Substitutions in a minibinder against a Xanthomonas GspH/FimT family pseudopilin

The site on this Xanthomonas GspH/FimT family pseudopilin posed a mixed chemical problem. Its strands exposed aliphatic and aromatic side chains alongside several arginines, so a binder had to cover nonpolar surface while accommodating positive charge. All structures and effects on binding described here were computed, not measured, and may be mistaken.

Target sequence: MRSNASVTLCPSNDGATCANSGNWARWIVLRGTEVLRVSEVRPQLLVSVSSAISSANSRIVFRPDGLARDSTGARLLVGAVSICMATTRPPENQRMVAIAGGSRVAITRGTDPQCQTPADAPALM

Starting design, 72 residues: MSKKIEKKIEKILEKLAKDKNLSAQQAIVVFISQIFLNMYQSGVVKANPKEKKKFLKELAKLFPKEFKKLLQ

A model of the two together, with the target as the first chain:
């Protein structure tokens, strides 16, 4: 169980605080302000987030109840994070983590040589 | 997935993320798996057993030496 603090996934330029960038090449996990994890994604991989996440200052915030909400706080978040390599070899060049209502997460596959920004509800629709 | 198994997966993914010899597909799966695992651990999302099984099966397919033991 999580403590009484929100958990935030976000990009970071310094490994300590959230950036407002849609570039998640370095991303962190915060519990409140405590850094739990820092991850750097390889330069050849493009990490992008769907518009619901970018509109929330490029943050995914799980409240203490374990639910992620949109930028207004009024609705459950429906959004996605994509990792993609701009290549046709392999043809299946993309994976996404989709967050659906009820804060359920799933991984889905994709083929997008252009590595376009993912939809809020990719391929799972 | 138990917390003990989750920690083992996390450690393996951290090592693989530093491996510069991964194929493109392997690299994509390593990094998306890190995102998935952290979201899974951060939410109250109770395991969808189907999604957990798919996650581990994909890892074991691409990294059989590292992950097949965890499916047993």
């Amino acid at each position: 169980m999580r403590s009484n603090a929100s958990v935030t996934l976000c990009p970071s330029n310094d490994g300590a605080t959230c950036a407002n960038s849609g570039n998640w090449a370095r991303w962190i996990v915060l519990r409140g302000t405590e850094v739990l994890r820092v991850s750097e994604v390889r330069p050849q991989l493009l990490v992008s987030v769907s518009s619901a996440i970018s509109s929330a200052n490029s943050r995914i915030v799980f409240r203490p109840d374990g639910l992620a909400r949109d930028s207004t706080g009024a609705r459950l978040l429906v959004g996605a994070v994509s990792i993609c390599m701009a290549t046709t070899r392999p043809p299946e060049n993309q994976r996404m983590v989709a967050i659906a209502g009820g804060s359920r997460v799933a991984i889905t596959r994709g083929t997008d040589p252009q590595c376009q920004t993912p939809a809020d509800a990719p391929a799972l629709m | 997935m138990s917390k003990k198994i989750e920690k083992k997966i996390e450690k393996i993914l951290e090592k693989l993320a530093k491996d510069k010899n991964l194929s493109a597909q392997q690299a994509i799966v390593v990094f998306i798996s890190q995102i998935f695992l952290n979201m899974y651990q951060s939410g109250v999302v109770k395991a969808n057993p189907k999604e957990k099984k798919k996650f581990l099966k994909e890892l074991a397919k691409l990294f059989p030496k590292e992950f097949k033991k965890l499916l047993q």

The binder laid its second helix across the strands, with its first and third helices reaching target arginines. Each step made one or more substitutions in the reference, the best design up to that point, and was compared with it.

1. F36Y was expected to reduce affinity. Binder Phe36 had rested against target Val105, Ala106 and Ile107. Tyrosine lost the Ala106 contact, and hydrogen bonds to target Ser39 and Gly66 disappeared elsewhere. The added hydroxyl probably fitted this nonpolar patch poorly, and the starting design remained the reference.

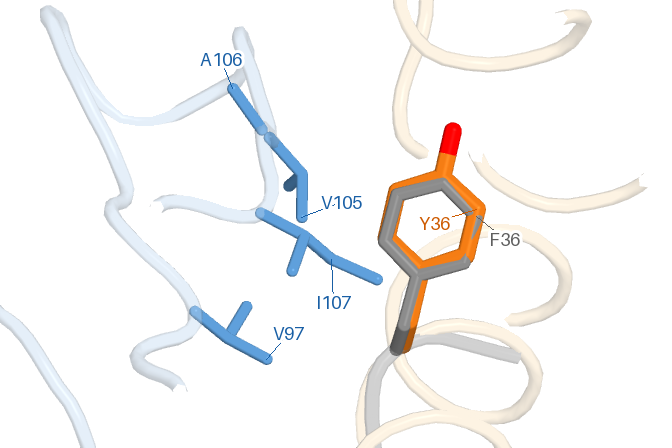
F36Y beside target Val97, Val105, Ala106 and Ile107, with the old side chain gray, the new one orange and target residues blue. Throughout, dashed lines are the polar contacts of just the one model drawn; a bond that most other predictions lack is treated as absent in the text.

2. E58Q came out far behind in the prediction. Glu58, in the binder's third helix, had formed salt bridges with target Arg95 and Arg109, whereas the variant could not be placed reliably. Glutamine is similar in size but neutral, which suggested that the negative charge was what mattered.

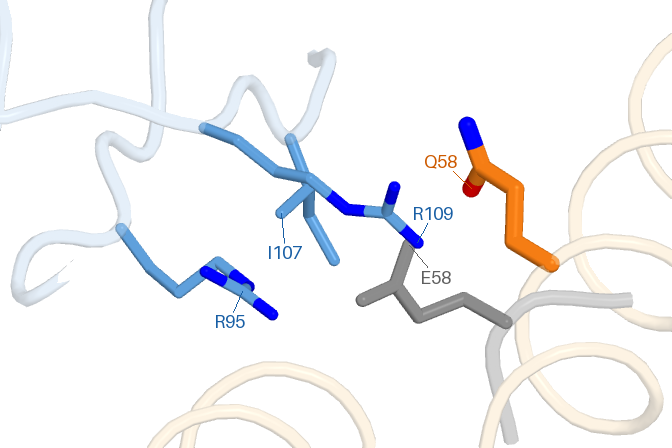
E58Q with target Arg95, Ile107 and Arg109.

3. I35V was strongly disfavored by the calculation. Ile35, midway along the binder's second helix, had touched target Trp27, Ile83 and Val97. With valine, no dependable binding geometry emerged. Valine is only one carbon smaller, so this hydrophobic hollow appeared to need isoleucine's full reach.

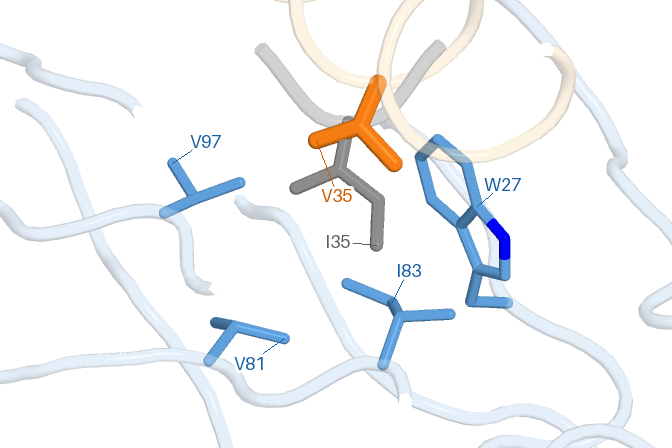
I35V among target Trp27, Val81, Ile83 and Val97.

4. D19Y/I32Y/Q41D was predicted to be harmful. In the binder, loop residue Asp19 had hydrogen-bonded through the backbone to target Arg42, Ile32 had met target Ile83, Arg95, Met96 and Val97, and Gln41 had no lasting partner. The variant's placement was uncertain. A tyrosine at position 32 may have crowded the interface, but no substitution could be singled out.

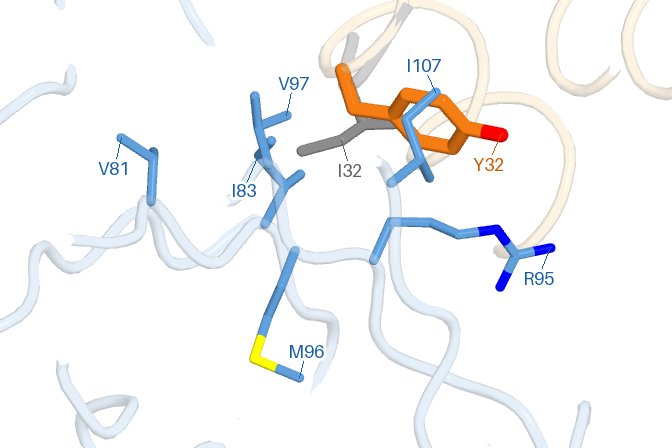
I32Y with target Val81, Ile83, Arg95, Met96, Val97 and Ile107.

5. I32P was predicted to be harmless, though it offered no gain and was not kept. Proline retained target Ile83 and Arg95 but gave up Met96 and Val97, while binder Ile28 reached target Cys84. Because proline usually strains a helix, this tolerance suggested that isoleucine's extra contacts were dispensable.

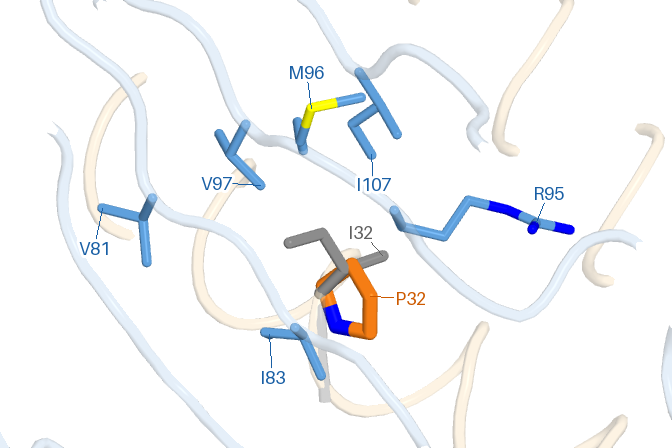
I32P with target Val81, Ile83, Arg95, Met96, Val97 and Ile107.

6. A27M was expected to enhance affinity and became the reference. Ala27, early in the binder's second helix, had only grazed target Arg42 and Leu45. Methionine lay against both and extended to target Gln44 and Met85. Its long, flexible side chain probably filled space left open by alanine, outweighing losses elsewhere that included the backbone hydrogen bond between binder Val44 and target Gly66.

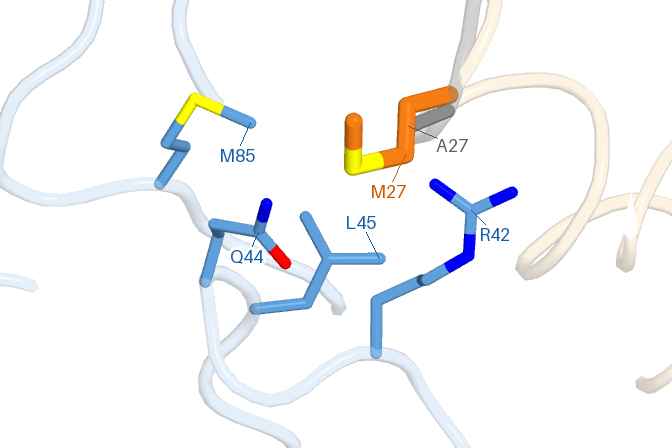
A27M with target Arg42, Gln44, Leu45 and Met85.

7. L22I left the predicted affinity essentially unchanged and was not adopted. Both isomers, in the loop before the binder's second helix, merely brushed target Arg42. Binder Phe31 and Gln34 picked up contacts with target Ile83 and Trp27, respectively, without evident benefit. Side-chain branching seemed unimportant at this peripheral position.

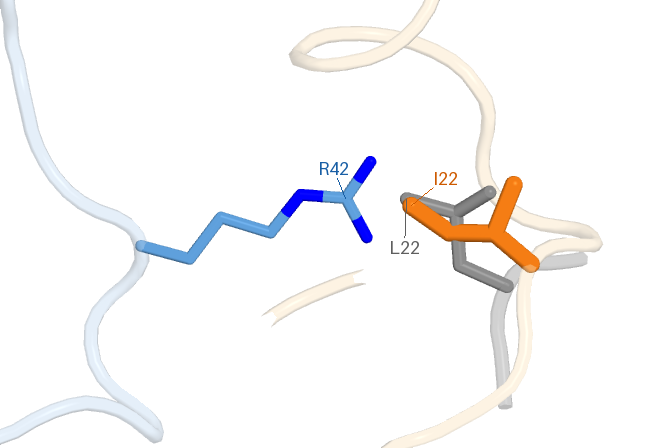
L22I near target Arg42.

8. E51G came out level with the reference in the prediction and was set aside. Glu51, in the binder's third helix, had leaned on target Ala106, while glycine made no persistent contact. Alanine offers a carboxylate no charged partner, which may explain why the side chain could be removed at so little cost.

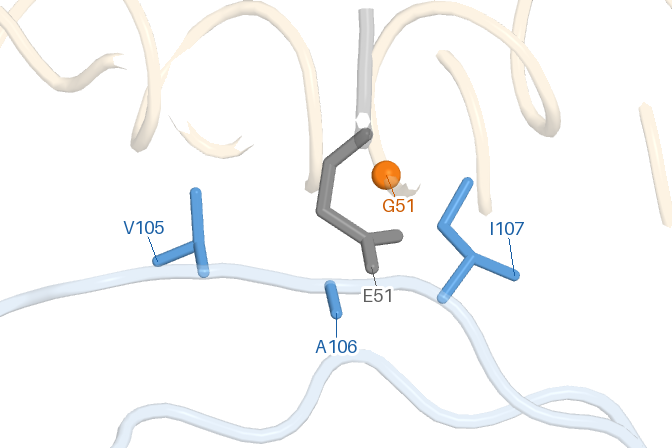
E51G with target Val105, Ala106 and Ile107.

9. E14K/Q25N/M39T was expected to reduce affinity sharply. Binder Glu14 had paired with target Arg37, Gln25 had skimmed target Arg95, and Met39 had reached among target Leu9, Phe62, Val81, Val97 and Val105. The variant had no trustworthy placement. Putting a short, polar threonine in that hydrophobic pocket was a plausible cause, although the charge reversal and the shortening at position 25 were not separated from it.

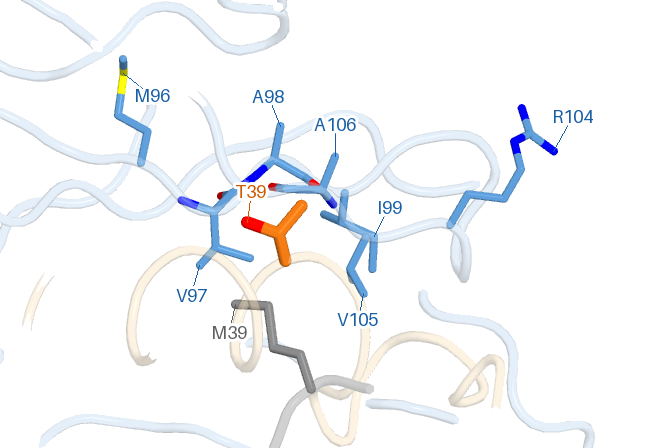
M39T, with the variant laid onto the earlier design's pose, near target Val97, Ile99 and Val105.

10. The calculation heavily disfavored V45L. Val45, in the loop after the binder's second helix, had made only glancing contact with target Asp65 and Gly66, and leucine lay against target Val105 instead. The longer side chain may have disturbed the loop's seating, but the contacts did not explain so large a penalty.

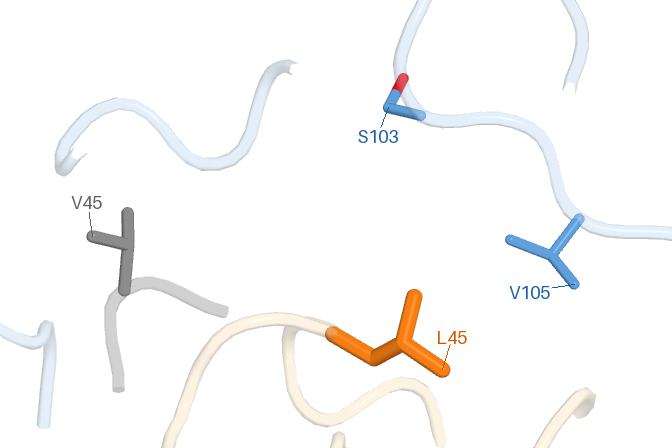
V45L, with the old binder laid onto the new pose, beside target Ser103 and Val105.

11. I35E was predicted to be very harmful. Glutamate kept binder Ile35's contact with target Trp27 but abandoned Ile83 and Val97, forming a salt bridge with target Arg37 and a hydrogen bond to target Ser39. The binder shifted, and its Glu10 lost the salt bridge to Arg37. The new polar bonds apparently could not compensate for vacating the hydrophobic hollow, consistent with step 3.

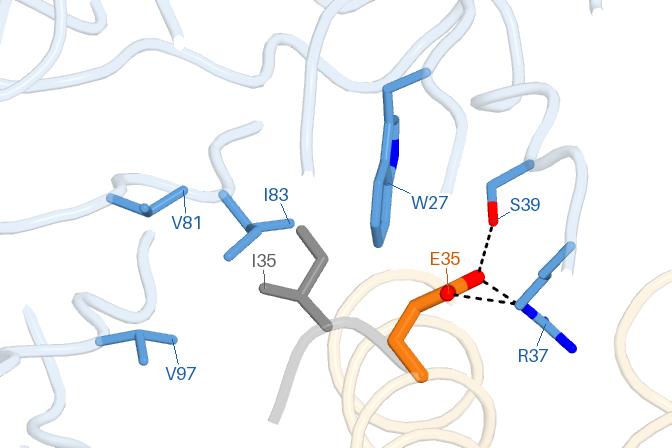
I35E with target Trp27, Arg37, Ser39, Val81, Ile83 and Val97.

12. With F36W, the design fell far behind in the prediction. In the reference, binder Phe36 had touched target Val97, Val105 and Ile107. Tryptophan held only Ile107, and binder Glu51 parted from target Ala106. Together with step 1, this suggested that the patch suited a plain phenyl ring better than a larger, more polar aromatic group.

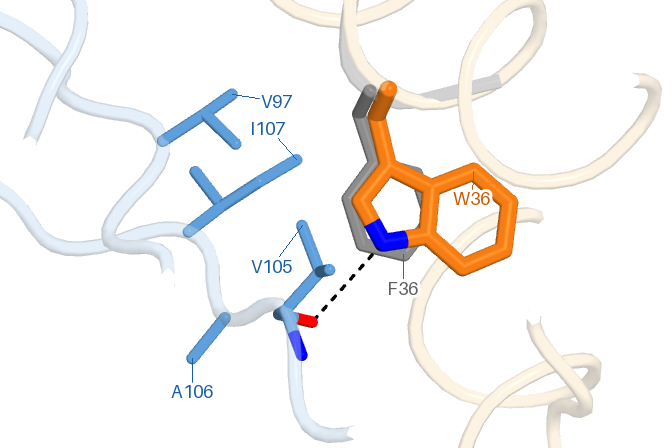
F36W with target Val97, Val105, Ala106 and Ile107.

13. E14R was neutral in the calculation and was not retained. Arginine, in the binder's first helix, replaced Glu14's salt bridge to target Arg37 with a close approach of like charges, but hydrogen-bonded to the backbone of target Val38. Binder Asn38 also traded packing for a hydrogen bond with target Trp27, and binder Val45 reached target Phe62. The salt bridge thus seemed replaceable, making E14K a less likely cause of the result in step 9.

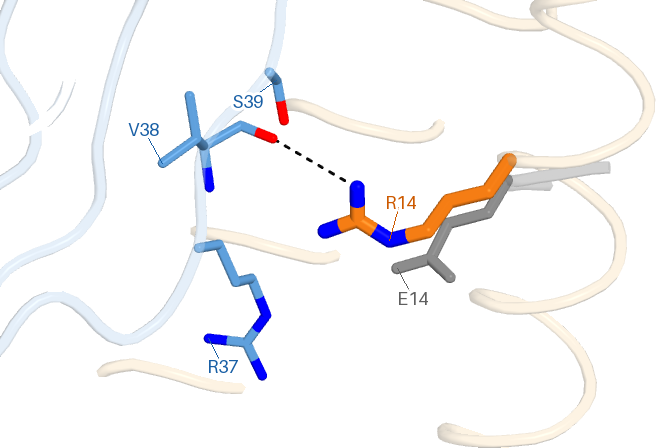
E14R with target Arg37, Val38 and Ser39.

14. Y40W had no appreciable effect on predicted affinity, and the reference stood. Although position 40 lay in the binder's second helix, neither ring engaged the target consistently, and the only gain was between binder Gln34 and target Trp27. The larger ring presumably had no target surface to cover.

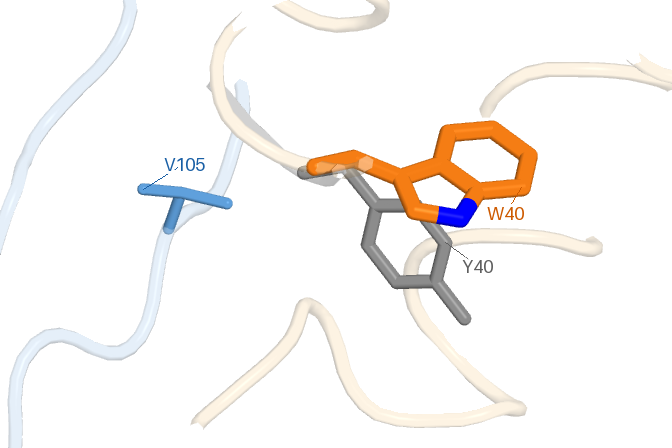
Y40W with target Val105.

15. M27K/I35E/Q41I came out well behind in the prediction. Binder Met27 had covered target Arg42, Gln44, Leu45 and Met85, Ile35 had occupied the hollow by target Trp27, Ile83 and Val97, and Gln41 had lacked a steady contact. No reliable complex was obtained. I35E alone had been very damaging in step 11 and could account for this, leaving the effects of the lysine and isoleucine unresolved.

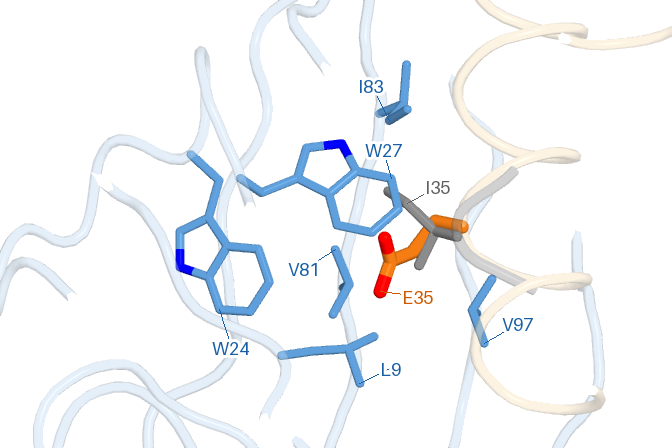
I35E, with the variant laid onto the earlier design's pose, near target Trp27, Val81, Ile83 and Val97.

16. I32A was favored by the calculation and was carried forward. Like proline in step 5, alanine kept target Ile83 and Arg95 while releasing Met96 and Val97. Binder Ile28, Gln34 and Met39 gained contacts with target Gln94, Trp27 and Ile60, respectively. A small residue may have let the helix settle more snugly, and alanine would allow this without proline's cost to the helical backbone.

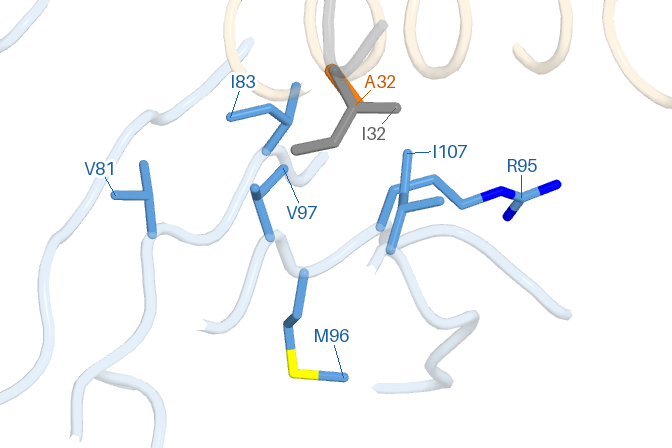
I32A with target Val81, Ile83, Arg95, Met96, Val97 and Ile107.

17. Q25E/N38A/S42A was predicted to be helpful and became the reference. Binder Gln25 had hardly reached target Pro90 and Arg95, whereas glutamate rested on Pro90 and formed a salt bridge with Arg95. Binder Ala38 kept asparagine's contact with target Trp27 and exchanged Val29 for Leu9, while Ala42 met target Val7 and Phe62 as serine had. Better charge pairing and the removal of polar groups from nonpolar surface could both have contributed, but no substitution was tested alone.

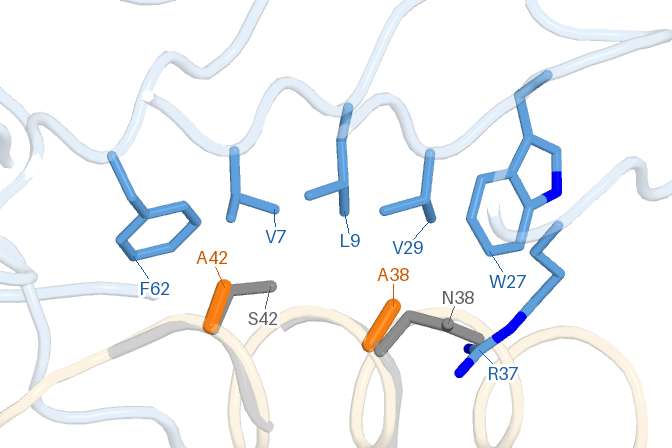
N38A and S42A with target Val7, Leu9, Trp27, Val29, Arg37 and Phe62.

The best design overall carried Q25E/A27M/I32A/N38A/S42A. It came out far ahead of the starting design in the prediction, and its interface was modelled with confidence.

Final design: MSKKIEKKIEKILEKLAKDKNLSAEQMIVVFASQIFLAMYQAGVVKANPKEKKKFLKELAKLFPKEFKKLLQ

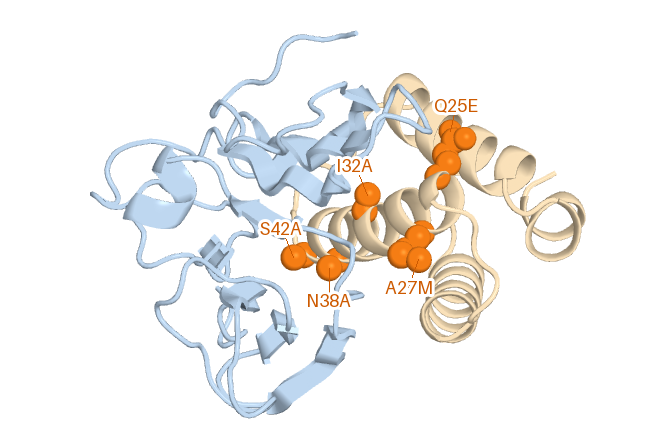
The final complex, with the target pale blue, the binder pale orange and side chains that differ from the start shown as orange spheres.

For this target, the predictions favored a helix with a closely fitted hydrophobic face. Binder Ile35 needed its length and nonpolar character against target Trp27, Ile83 and Val97, and Phe36 suited target Val105 and Ile107 better than either larger aromatic residue. Binder Ile28, Phe31 and Met39 completed this face, although none was varied alone. The preferred size depended on position: a long methionine at binder position 27 to reach target Leu45 and Met85, but a small alanine at 32. Alanines at binder positions 38 and 42 were supported only as part of a combination.

Around that face, the predictions favored acidic side chains toward target Arg95 and Arg109, most clearly binder Glu58, with Glu25 supported less directly. Binder positions 14, 22, 40 and 51 tolerated the single substitutions tried. The changes to avoid, by the same calculations, were shortening or charging Ile35, enlarging Phe36, lengthening Val45 to leucine and neutralizing Glu58.